# Reshaping a minibinder for a capsule polysaccharide biosynthesis protein

The target is a capsule polysaccharide biosynthesis protein from *Desulfamplus magnetovallimortis*.

Target sequence: MSELNNYCHKVLADSPAPHTLFLTEPIYAGQFAAFDNAVTMHQKILEAYAPKGGTIIIKSHPMNFSNEDEVLIEKLSSKYNVIKISSKFTRYPVELFKPLIDKCEVISWSYATLSLMYLYGKKVLHGASDSFFEKYLFHDRVTCFKNGNILITAPLKNLSTWNENGPLYLGSYPPSDKKRPKMKLQYHEL

Starting binder: SREYLFYLGALYRMFSTEVDHFDEFLDNTPDDDDAFEEVIDRFKDVLEDIRDAVEDVDDDDDDDDAREFKKFLLDEIDDTLEDLRDLRKRLRRR

All structures and binding outcomes here are computed predictions rather than measurements.

## Step 1: V39M and F69W

V39M with F69W is a large predicted regression from the starting binder, which remains our working design. Binder V39, on helix 2, rests against target E95, while F69, on helix 3, only grazes target Y187. With both enlarged, the binder has no reliable placement. Crowding is plausible, but either substitution could be responsible.

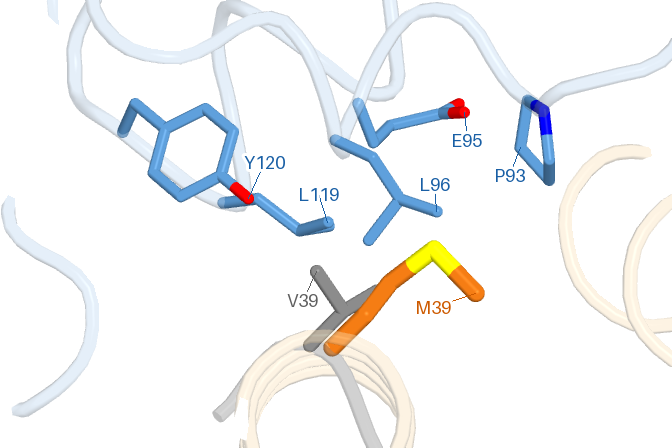
V39M near target E95, L96 and L119, with the old side chain gray, the new one orange and target residues blue. Throughout, dashed lines are the polar contacts of just the one model drawn; only those that persist from model to model count as bonds in the text.

## Step 2: A10M, L11F and D32Q

When it comes to A10M, L11F and D32Q, predicted binding gets worse. On helix 1, M10 adds target N147 to its L151 contact, and F11 reaches beyond target Y118 to L156 and L159. Loop residue Q32 keeps a hydrogen bond to target S2 and adds packing on Y92 and L96. However, binder F22 loses target E95 and L96, and binder F25 loses target R91, which may outweigh the gains.

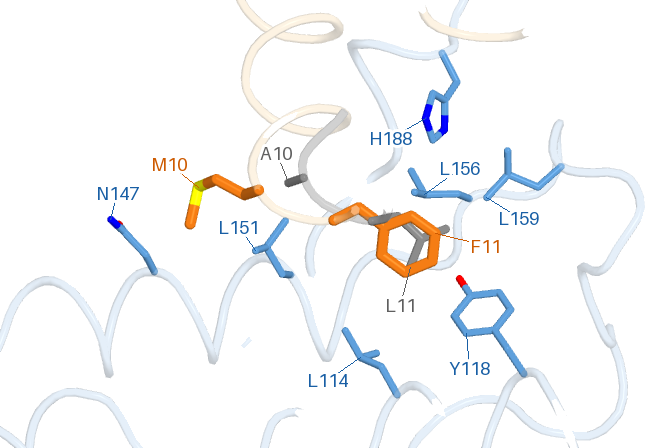
L11F and A10M among target Y118, N147, L151, L156 and L159.

## Step 3: Y7E

With Y7E, modelled binding weakens sharply. The helix 1 tyrosine lies against target L151, A154 and L185, and the variant finds no convincing fit. A charged glutamate is probably a poor substitute for a ring covering three nonpolar side chains.

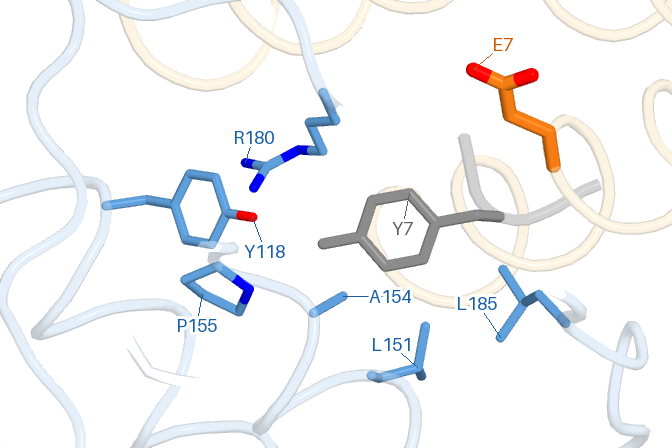
Y7E laid onto the earlier pose, near target L151, A154 and L185.

## Step 4: E18Q

Predicted affinity after E18Q stands about level with that of the working design, so E18 stays. This helix 1 glutamate sits close to another negative charge, target E95. Glutamine replaces that pairing with a hydrogen bond. It looks favorable, and the contacts do not explain why so little changes.

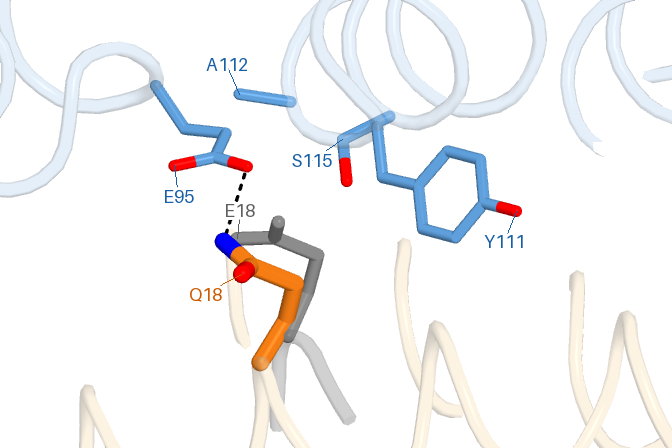
E18Q beside target E95, Y111, A112 and S115.

## Step 5: Y4D and R42V

Y4D with R42V marks a steep predicted regression. Binder Y4, on helix 1, has no consistent partner here. R42, on helix 2, hydrogen-bonds to the backbone of target L119 and leans on L119 and Y120. The variant cannot be placed with confidence, possibly because valine lacks arginine's reach and side-chain donors, though Y4D may contribute.

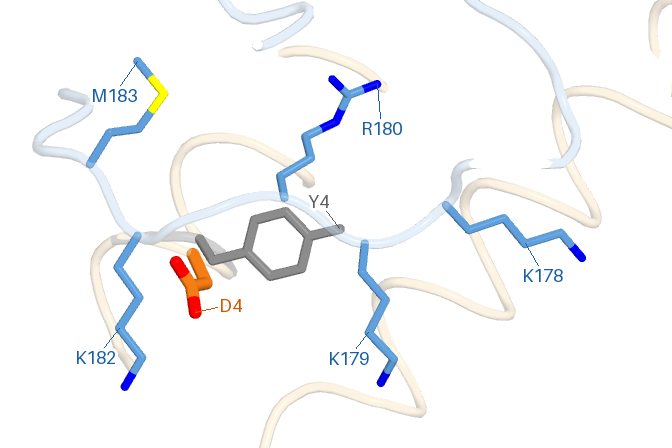
Y4D laid onto the earlier pose, near target K179, R180 and M183.

## Step 6: H21Y

As for H21Y, predicted binding gets better, and the substitution joins the working design. The helix 1 histidine makes no lasting contact. Tyrosine packs against target P93 and hydrogen-bonds to the backbone of target R91, probably helped by its longer reach and the good match between aromatic rings and proline. Elsewhere, binder D45 gains a backbone hydrogen bond to target R180, and binder I50 meets target M183.

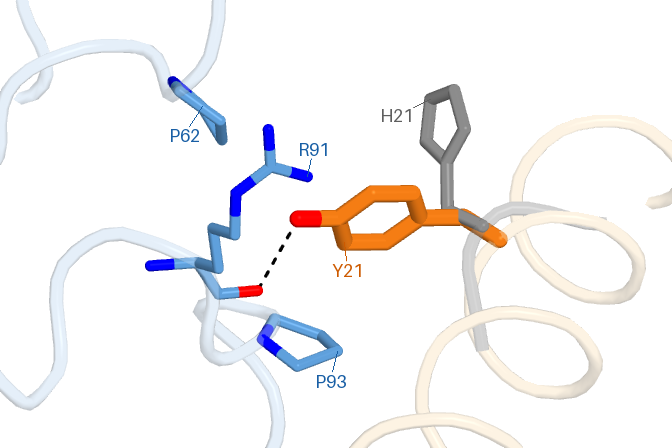
H21Y beside target P62, R91 and P93.

## Step 7: Y4L, L11E and Y21H

With Y4L, L11E and Y21H, computed binding weakens greatly, leaving no dependable pose. In the working design, binder Y4 now packs against target L185 and bonds to its backbone, while L11 sits among target L114, Y118, L151 and M183. Burying a charge there is probably costly, but this step also removes the Y4 ring and undoes step 6.

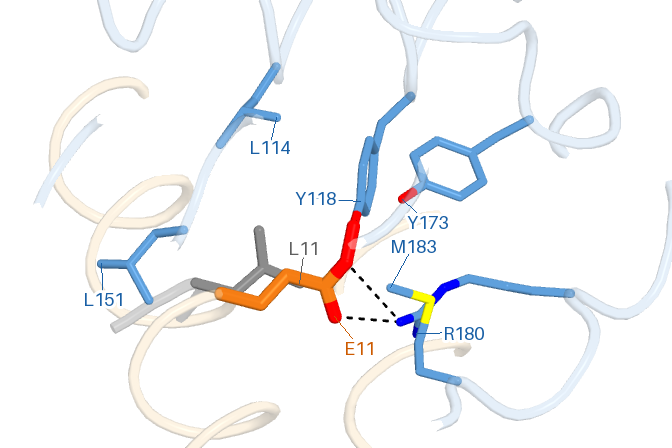
L11E among target L114, Y118, L151 and M183.

## Step 8: Y4E, D45G and I50K

Expected affinity after Y4E, D45G and I50K falls far below that of the working design. Position 4 lets go of target L185. On helix 2, position 45 loses its bond to target R180, and position 50 trades target M183 for Y118. The binder shifts, and its D49 loses a salt bridge to target R180. No single loss can be assigned the blame.

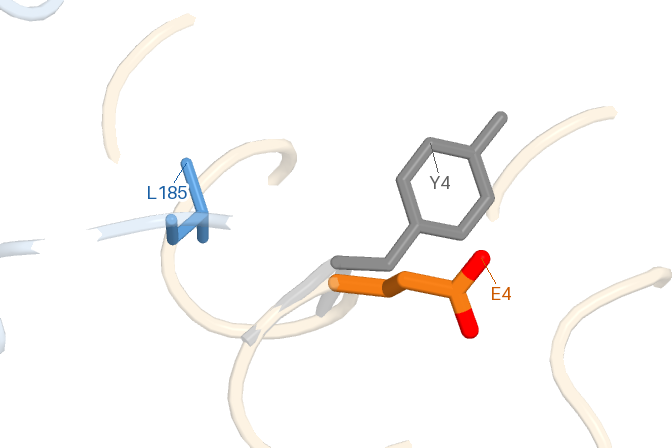
Y4E near target L185, with the old binder laid onto the new pose.

## Step 9: D52P

D52P is a predicted regression. Neither residue at this helix 2 position holds onto the target, yet binder D45 and D49 lose target R180, and I50 loses target M183. Proline lacks the backbone hydrogen a helix needs, so it may distort the stretch that presents those neighbors.

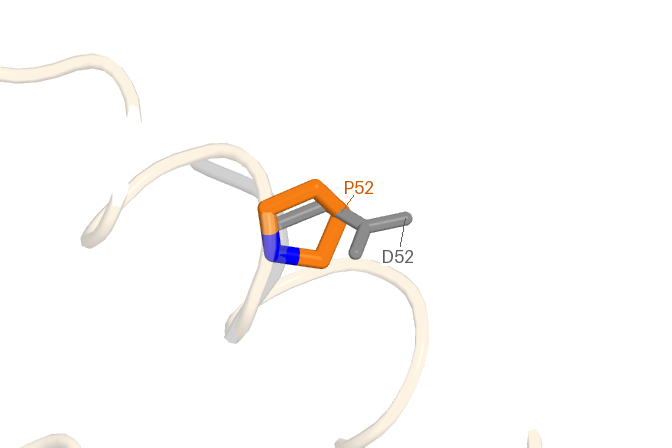
D52P, with the old binder laid onto the new pose and no target residue close enough to draw.

## Step 10: R42F

Turning to R42F, predicted binding gets much worse, and no credible pose emerges. Binder R42 touches target L119, Y120 and S176 and bonds to the L119 backbone. Phenylalanine offers bulk without a side-chain donor, suggesting that packing alone is insufficient here.

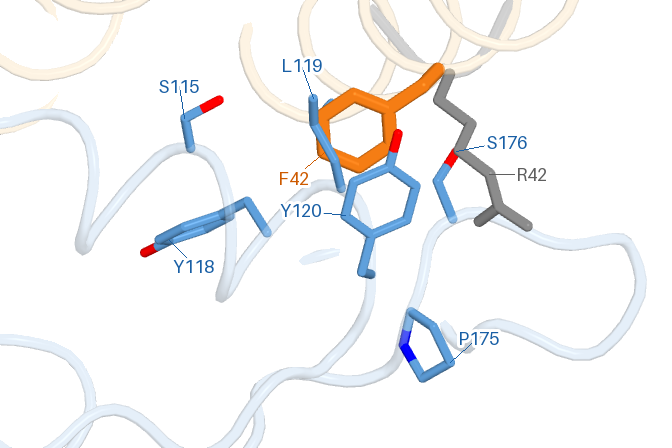
R42F laid onto the earlier pose, near target L119, Y120 and S176.

## Step 11: F22I and I50S

With F22I and I50S, modelled binding weakens. On helix 1, F22 spans target P93, E95 and L96, whereas isoleucine reaches only P93. Serine at 50 gives up target M183. The binder moves, also losing packing on target L185 and S115 and a bond to R180. Shrinking two hydrophobic side chains may loosen the whole fit.

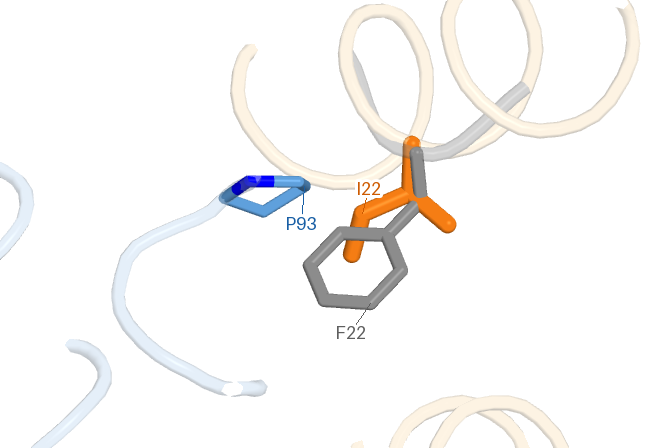
F22I beside target P93, with the old binder laid onto the new pose.

## Step 12: A10D, M14V and D45N

Predicted affinity after A10D, M14V and D45N stands above that of the working design, and all three carry forward. On helix 1, D10 still touches target L151, and V14 keeps target Y111 and L114. N45 loses the bond to target R180, binder Y7 leaves target L185, and binder D33 gains a hydrogen bond to target S2. These contacts do not readily explain the improvement.

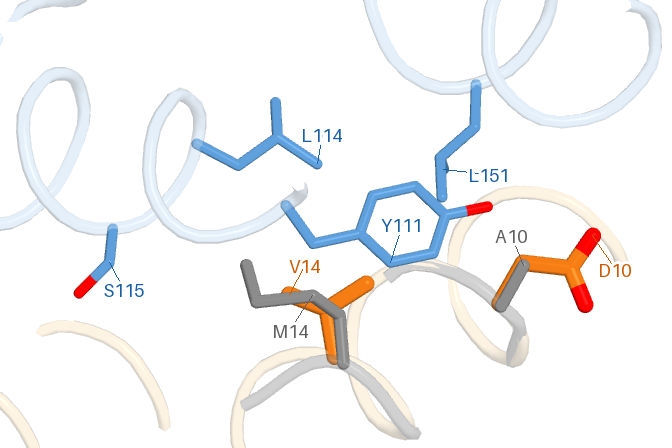
M14V and A10D near target Y111, L114 and L151.

## Step 13: L11F and D49E

L11F with D49E comes out as a predicted regression. F11 again extends beyond target Y118 to L156 and L159. On helix 2, E49 packs against target L159 and S160 and hydrogen-bonds to S160, where D49 currently has no stable partner. But the binder shifts and its D33 loses target S2, so the added contacts may come with a poorer overall fit.

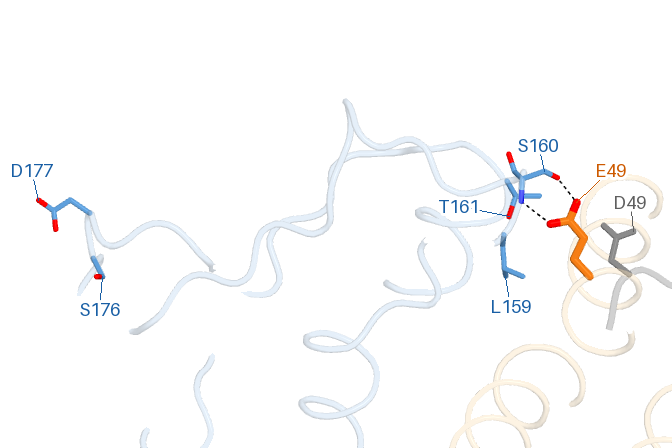
D49E near target L159, S160 and T161.

## Step 14: S1A, L11Y and F15W

For S1A, L11Y and F15W, computed binding gets far worse. The binder's first residue makes no regular contact either way. Y11 exchanges target Y118 for L114, P155 and L185. One helical turn along, W15 keeps target S115, Y118 and L119 and adds L114. Two enlarged neighbors may be more than this surface comfortably accommodates.

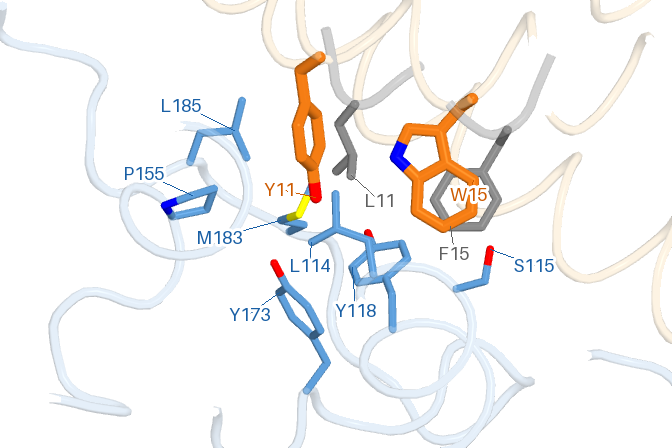
L11Y and F15W among target L114, S115, Y118, P155 and L185.

## Step 15: R42E

With R42E, predicted binding weakens severely. Glutamate still touches target L119 but loses Y120 and the backbone hydrogen bond. Like valine and phenylalanine, its side chain cannot donate to a backbone carbonyl, which may be why all three fare so poorly.

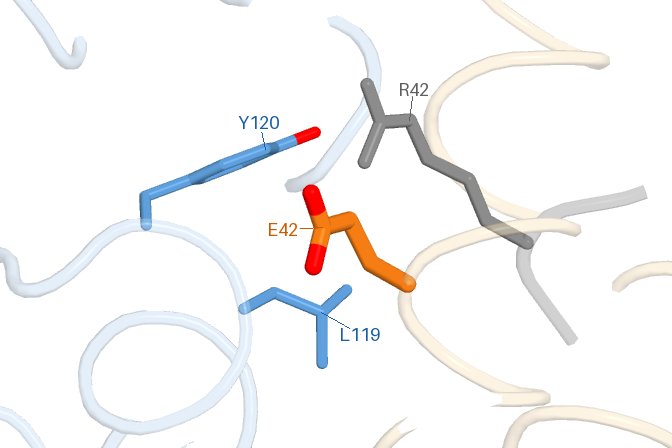
R42E beside target L119 and Y120.

## Step 16: F25L

Modelled affinity after F25L sits far below that of the working design. This helix 1 ring covers target R91, Y92, P93 and L96, and without it the binder's position becomes uncertain. Leucine is also hydrophobic, so the ring's broad, flat shape probably matters.

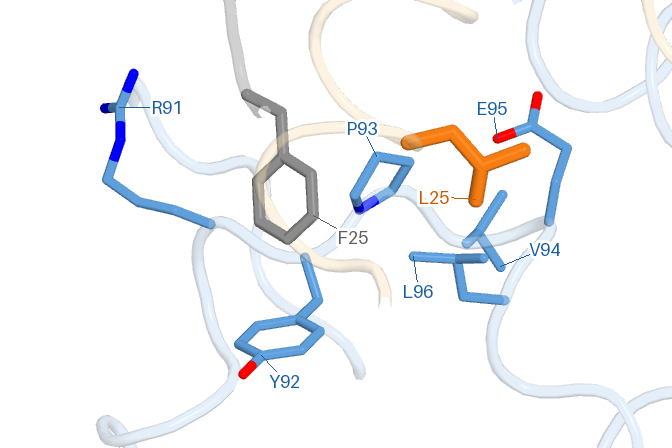
F25L laid onto the earlier pose, near target R91, Y92, P93 and L96.

## Step 17: E18R and F36S

E18R with F36S is a predicted improvement, and both enter the working design. R18 turns the like-charge pairing with target E95 into a salt bridge, while S36, on helix 2, only brushes target L96, where F36 packed. Binder L11 gains target M183 and F15 gains target L114, although contacts with target R91 and S2 are lost. Since neutral Q18 made little difference, an opposite charge may be what helps, but F36S prevents a clean attribution.

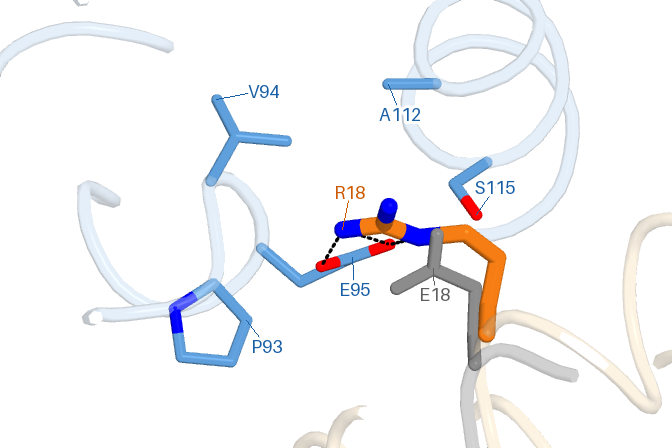
E18R near target V94, E95, A112 and S115.

## Step 18: Y7S, D10L and F15N

When it comes to Y7S, D10L and F15N, predicted binding gets worse. Binder Y7 covers target L151, A154, L185 and Y187 and bonds to the L151 backbone, whereas serine only skims the surface. N15 keeps just a trace of target L119 from F15's broad contact. L10 adds target P155, and a few contacts form elsewhere, apparently too little to replace two rings.

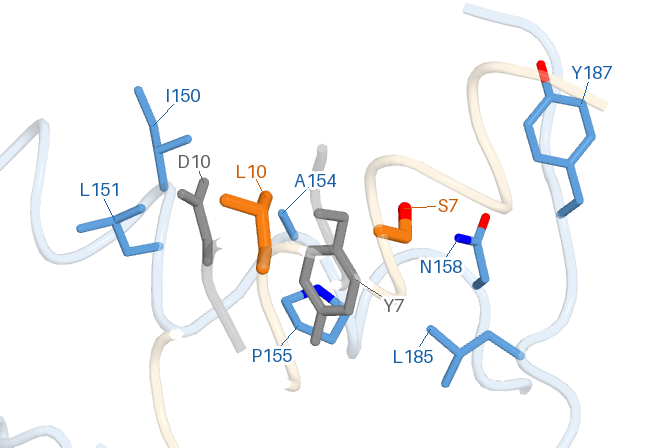
Y7S and D10L near target L151, A154, P155, L185 and Y187.

## The final design

The best design is the one from step 17. It carries A10D, M14V, E18R, H21Y, F36S and D45N, and is predicted to bind far better than the starting binder.

Final sequence: SREYLFYLGDLYRVFSTRVDYFDEFLDNTPDDDDASEEVIDRFKNVLEDIRDAVEDVDDDDDDDDAREFKKFLLDEIDDTLEDLRDLRKRLRRR

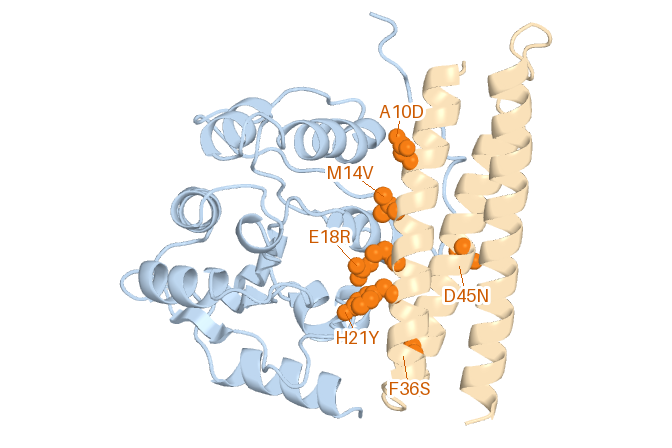
The final complex, with the target pale blue, the binder pale orange and side chains that differ from the start as orange spheres.

## What this target wants

The predictions favor a largely aromatic face on binder helix 1. Y21, F22 and F25 gather around target P93, with single substitutions supporting tyrosine at 21 and phenylalanine at 25. Y7 covers the nonpolar patch at target L151, A154 and L185. Binder Y4 against target L185, and L11 and F15 against target Y118, also appear worth keeping, though they were changed only in combinations.

The favored polar partners are specific: arginine at binder position 42 to bond with the target L119 backbone, and probably arginine at 18 opposite target E95. An unbroken helix 2 also presents D49 to target R180 and hydrophobic I50 to target M183.

On the binder, the predictions argue against acidic residues at 7 and 42, and probably at 4 and 11. They also disfavor aromatic replacements for L11, smaller side chains in place of the helix 1 rings, and proline at 52. Extra contacts alone are a poor guide, as several variants gain them and are still predicted to bind less well.